User: The target is a polyketide cyclase/dehydrase/lipid transport protein from Actinomycetes.

Target sequence: MRLCHRVDPWNDGSIDVCAQIAAPGLTATLHGVTLSVMGGTDLVPFLDGLATDFTGWDGTRTWTTLDGDLRIDAVFGSGGHVSLTWTLTPWRHQDGTWSASTTVVLEAGEQLSRLAADAHGFLS

Starting nanobody, numbered sequentially along the chain: QLQLVESGGGLVQAGGSMRLSCAASGTYIFSYMGWHRQAPGKQRELVAKIGALTITYDDSVKGRFTISRDNTKNTVYLQMNSLKVEDTAVYYCAAVPATYDGTLYWGQGTQVTVSS

All structures and changes in binding here are predictions, not measurements. What does I29Y/S31R/T54V do to the nanobody?

Expert: Computed binding drops sharply. In the starting design, our baseline, binder I29 rests against target R92, H93 and Q94, and binder T54 hydrogen-bonds to target D67. Valine lacks threonine's hydroxyl and the other substitutions add bulk, but the mutant cannot be placed reliably, so the cause stays open.

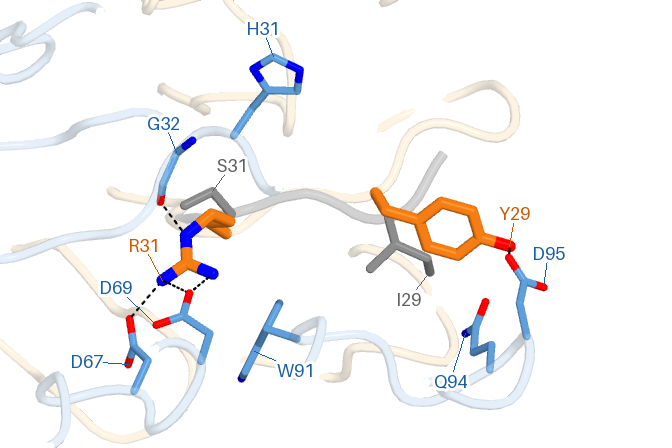
S31R and I29Y near target G32, W91 and Q94, with old side chains gray, new ones orange and target residues blue. Throughout, dashed lines are the polar contacts of just the one model drawn; some don't hold up in repeat predictions, and the text doesn't count them.

User: What about I29Q/G51W/Y100W?

Expert: A large predicted loss, with no dependable structure. Binder G51 lies just beside target D67 and W91, where tryptophan may not fit, though the contacts of binder I29 and Y100 could also suffer.

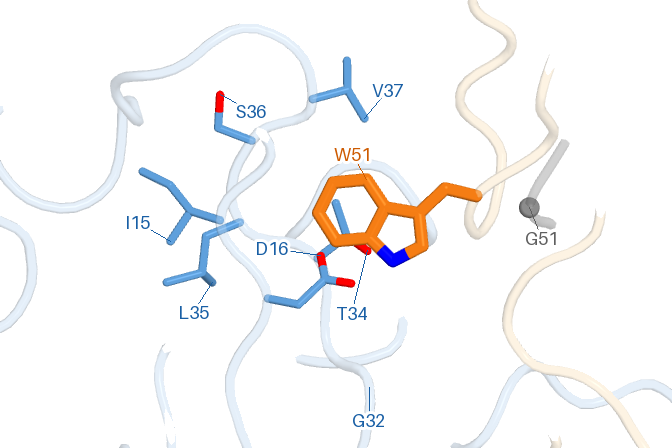
G51W laid onto the baseline pose, near target D16, T34 and V37.

User: And K49L/A52R/T56F?

Expert: Computed binding goes far down, and the pose is uncertain. Leucine cannot reproduce binder K49's salt bridge to target D12 or its hydrogen bond to target S14. Arginine may also crowd target D67 and W91, where the small binder A52 sits.

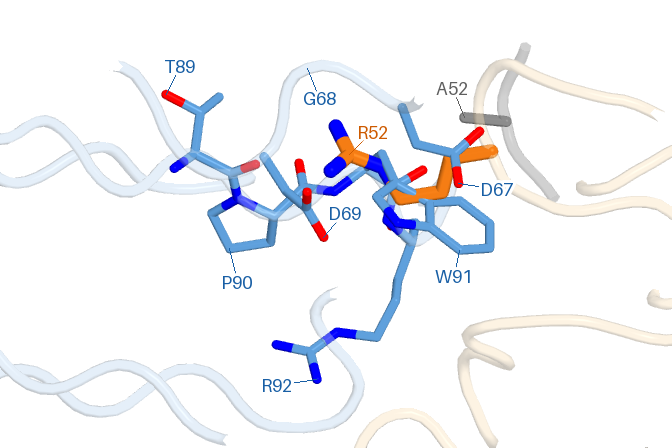
A52R laid onto the baseline pose, near target D67 and W91.

User: How does L104M do alone?

Expert: It gives a predicted loss. Binder L104, in CDR3, lies against target W10. The mutant's placement is unclear, but branched leucine may fit that indole ring better than flexible methionine does.

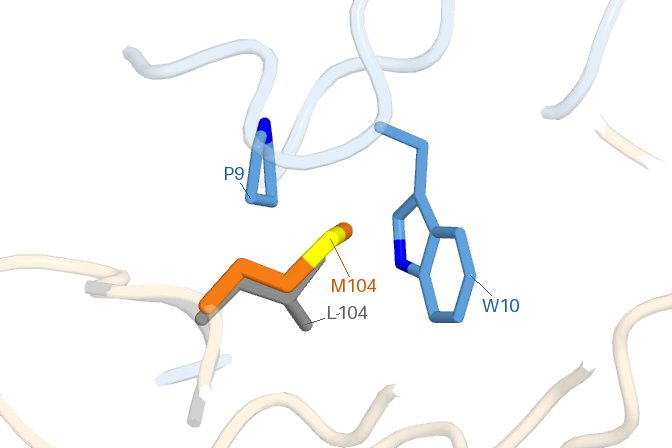
L104M beside target P9 and W10.

User: What happens with I29L/Y32W/Y100E?

Expert: Computed binding goes down. Binder Y32 nestles among target W10, T34 and W91 and hydrogen-bonds to target D67, while binder Y100 leans on target H31. Tryptophan may be too large and glutamate removes a ring, but no trustworthy structure supports either explanation.

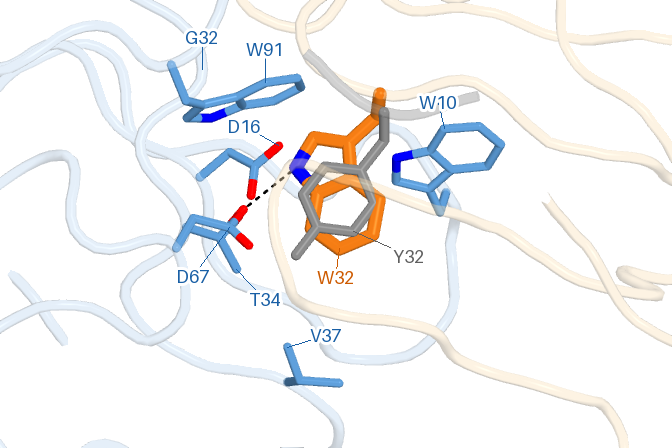
Y32W among target W10, T34, D67 and W91.

User: And F30M/L104D?

Expert: The predicted loss is large, and the complex is poorly defined. Binder F30 only grazes target W91 and R92, whereas aspartate puts a charge where leucine covered target W10. That seems the likelier cost, although it is not isolated.

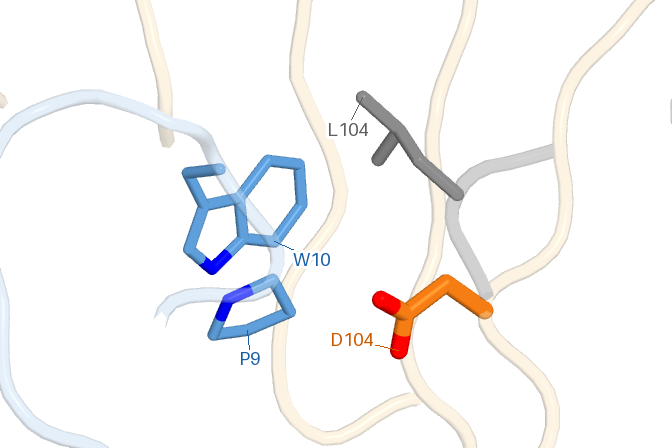
L104D next to target P9 and W10.

User: What about I29T/L104K?

Expert: Computed binding falls steeply, again without a reliable pose. Both substitutions make nonpolar contact residues polar. Every mutant so far that replaces binder L104 loses, suggesting that target W10 prefers leucine there to either charge.

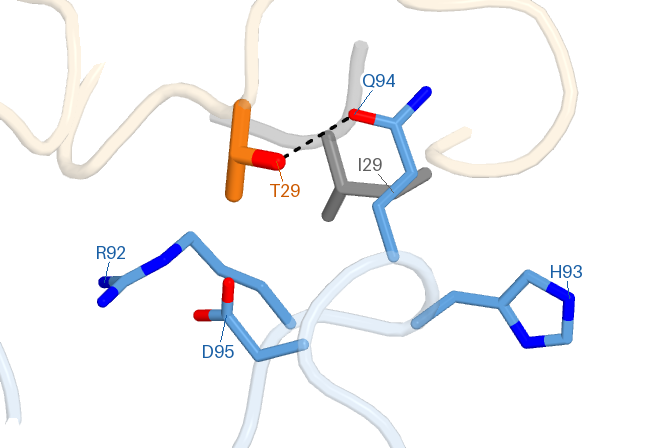
I29T beside target R92, H93 and Q94.

User: What does T56I do?

Expert: Computed binding goes up, and this mutant becomes the baseline. Binder T56, in CDR2, hardly reaches target V37, whereas isoleucine settles against both V37 and M38. Trading a hydroxyl for more hydrocarbon plausibly suits this greasy patch. Elsewhere, binder Y32 gains contact with target V37, binder A98 meets target R92, and the backbone of binder Y100 hydrogen-bonds to target H5.

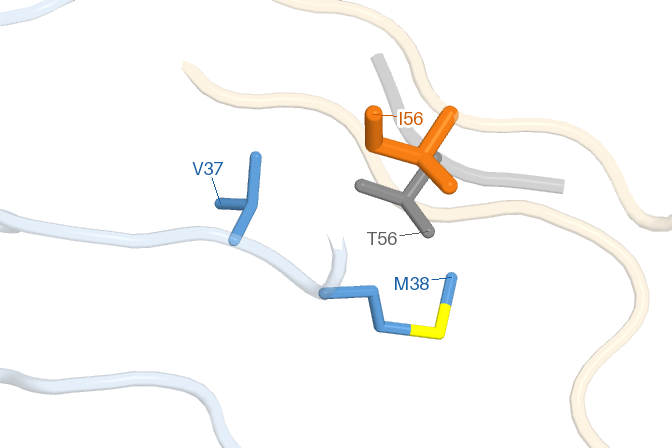
T56I beside target V37 and M38.

User: How about I29G/A52G/T54F?

Expert: A predicted gain, so all three join the baseline. Binder F54 gives up threonine's side-chain hydrogen bond to target D67 but spreads its ring across target V37 and L66. Binder G52 keeps its backbone bond to target D67 while shedding alanine's packing there and on target W91, and binder G29 largely withdraws from the target around R92.

Nearby, binder F30 gains a backbone hydrogen bond to target R92, and binder S31 swaps its bond to target G32 for bonds to target D16 and T34. Better nonpolar coverage and freer loops may both help, but no single substitution can take the credit.

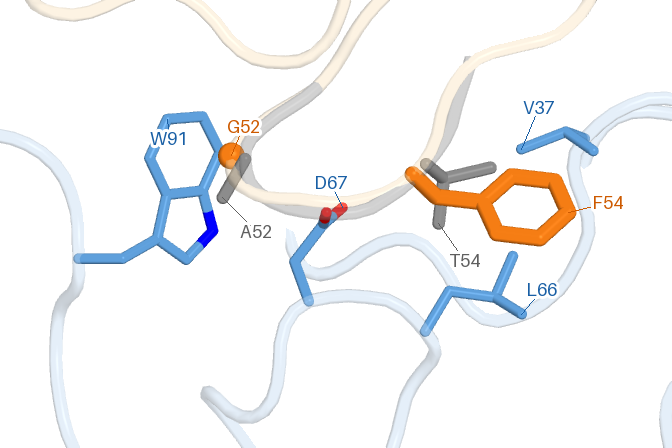
T54F and A52G with target V37, L66, D67 and W91.

User: And G51A/L53R/A98P?

Expert: Computed binding goes down heavily, leaving no convincing pose. In the baseline, binder G51 and L53 lie by target D67, and binder A98 touches target R92. Alanine and proline both restrict the backbone and might distort their loops, but the effects cannot be separated.

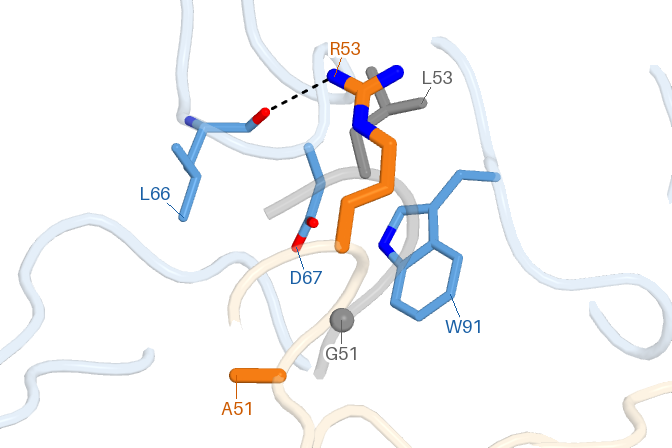
L53R and G51A near target L66, D67 and W91.

User: What comes of Y32F/G52A/Y100F?

Expert: A large predicted loss. Removing the hydroxyls costs binder position 32 its hydrogen bond to target D67, and position 100 its side-chain bond to target H5. Binder A52 again presses on target D67 and W91, while binder F30, S31 and F54 lose hydrogen bonds. The restored methyl may shift the loops, so the hydroxyls need not be to blame.

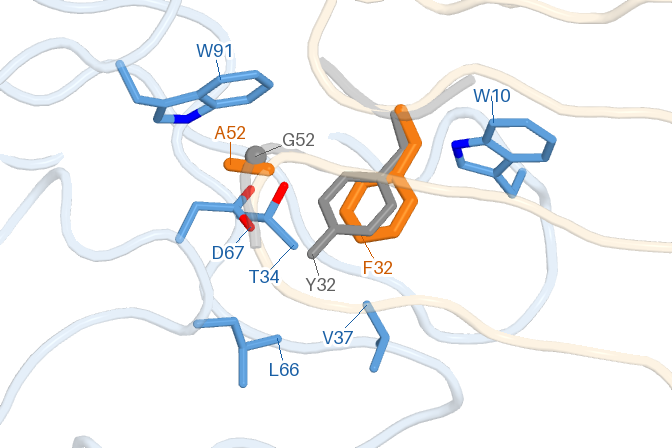
Y32F and G52A among target W10, T34, D67 and W91.

User: What about Y100K/G102L?

Expert: Computed binding is about unchanged, and the baseline stays. Binder K100 keeps the backbone bond to target H5 but loses tyrosine's side-chain contacts with target H5 and H31. Binder L102 reaches target H5, V7 and D16, where glycine offered little, so the two changes may cancel.

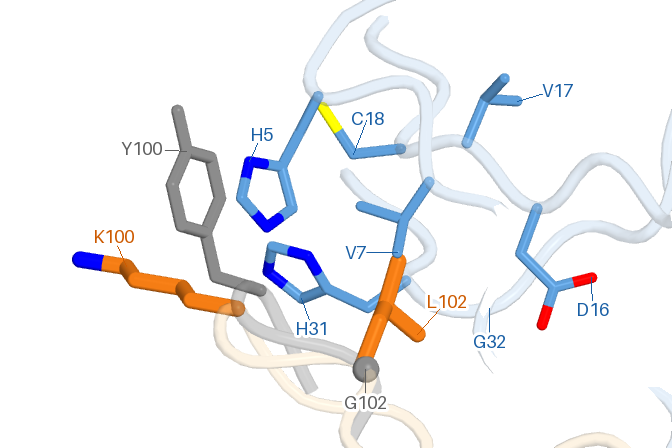
G102L and Y100K near target H5, V7, D16 and H31.

User: And L53R/I56T/T99S?

Expert: There is no clear predicted change, so none is kept. Binder R53 retains leucine's contacts with target D67 and adds hydrogen bonds to the backbone of target T65 and L66. Binder T56 retreats from target V37 and M38, and binder position 99 stays marginal. Since T56I helps alone, arginine may be offsetting its reversal.

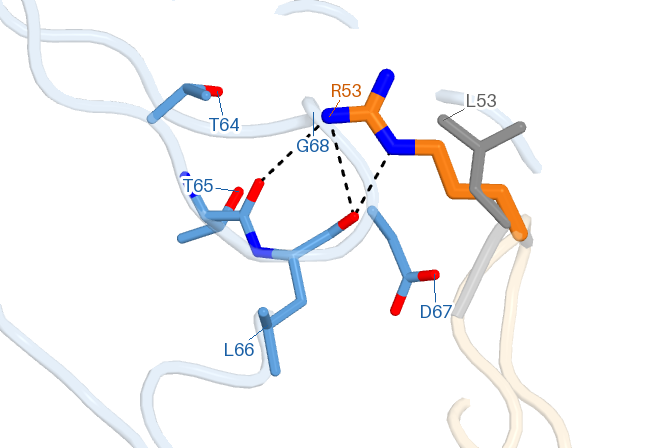
L53R alongside target T65, L66 and D67.

User: How does Y32F/G52D fare?

Expert: Computed binding plunges, and the mutant has no reliable placement. Phenylalanine cannot make tyrosine's hydrogen bond to target D67. Aspartate brings bulk and negative charge beside that same acidic residue, which probably repels it.

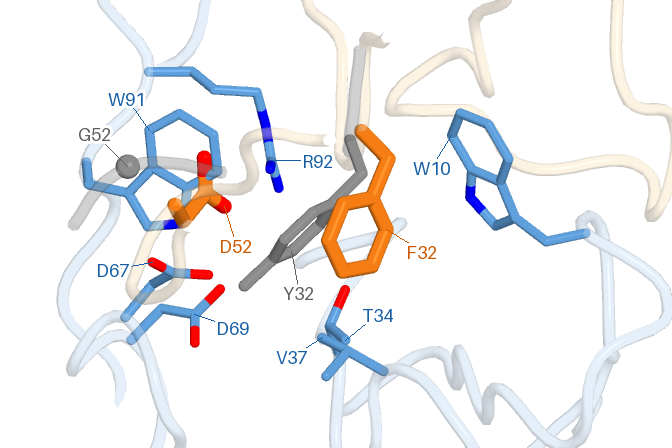
Y32F and G52D laid onto the baseline pose, near target W10, D67, D69 and W91.

User: And F30G/Y32F/G52D?

Expert: This too is a large predicted loss with an unresolved pose. Binder F30 bonds to target R92 through its backbone, which glycine could still do, but any added flexibility fails to rescue the other two substitutions.

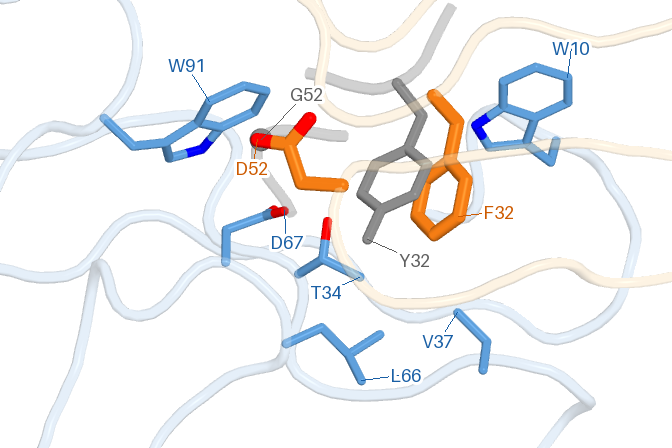
Y32F and G52D with target W10, L66, D67 and W91.

User: What does Y32I/L53R do?

Expert: Computed binding rises, and both enter the baseline. Binder I32 keeps only the contact with target W10, giving up target T34, V37 and D67. Binder F54 now lies against target T34 and D67, perhaps using the vacated room, though it loses its backbone bond to the latter. Binder R53 hydrogen-bonds to the backbone of target L66, and its positive charge may suit neighboring D67.

The tyrosine's hydrogen bond is therefore dispensable here. That casts suspicion on binder position 52, which changes in every Y32F mutant.

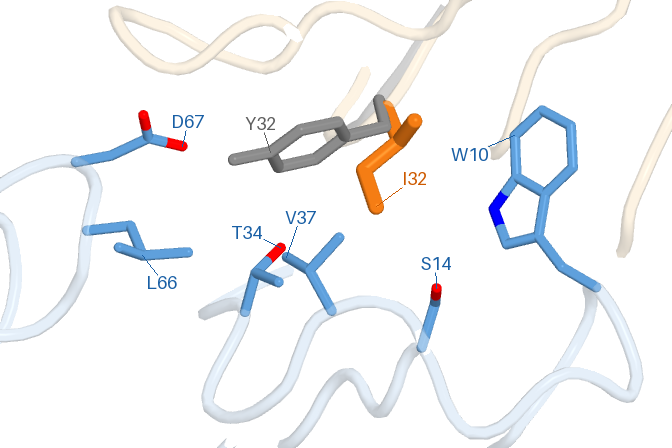
Y32I among target W10, T34, V37 and D67.

User: What about A98P alone?

Expert: It brings a predicted loss and is not kept. Binder P98 retains alanine's contact with target R92 and adds target Q94. However, binder S31 loses its hold on target D16 and G32, and binder R53 its packing against target L66. Other contacts return, so the balance does not clearly explain the result; proline may stiffen CDR3 unfavorably.

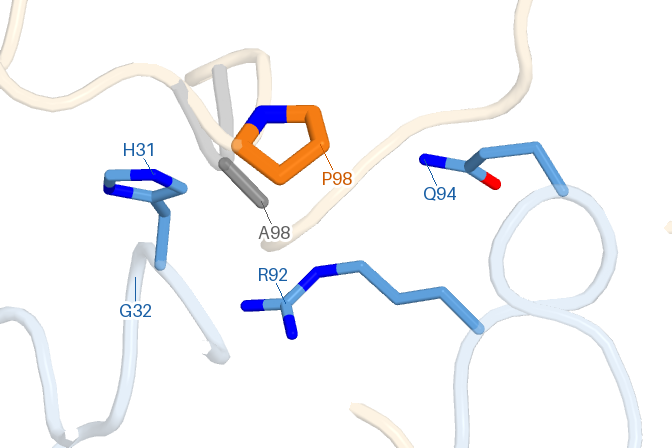
A98P near target G32, R92 and Q94.

User: Which design is best overall, and what does this target want?

Expert: The best carries I29G/Y32I/A52G/L53R/T54F/T56I. It shows a large predicted gain over the start, with moderate confidence in the modelled interface.

Final sequence: QLQLVESGGGLVQAGGSMRLSCAASGTYGFSIMGWHRQAPGKQRELVAKIGGRFIIYDDSVKGRFTISRDNTKNTVYLQMNSLKVEDTAVYYCAAVPATYDGTLYWGQGTQVTVSS

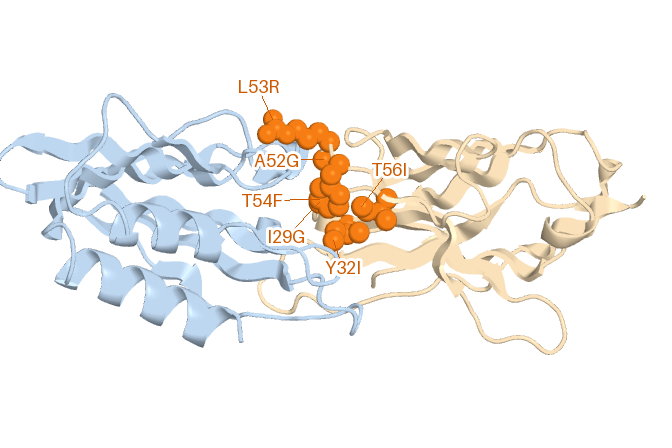
The whole final complex, with the target pale blue, the binder pale orange and side chains that differ from the start as orange spheres.

The predictions favor a largely nonpolar cradle for target W10, formed by binder I32, H36, K49, A94, V96 and L104, with K49 also pairing with target D12. They favor hydrophobic side chains at binder positions 54 and 56, covering target V37 and L66. Around target D67, they favor binder G52 and R53, which hydrogen-bond through their backbones. Binder S31 and Y100 add hydrogen bonds to target D16 and H5, respectively. Of the retained substitutions, only T56I shows its benefit alone.

The predictions argue against replacing binder L104 or putting proline at position 98. Less certainly, because the evidence comes from combined substitutions, they also disfavor removing binder K49, enlarging G51, or adding bulk or charge at position 52.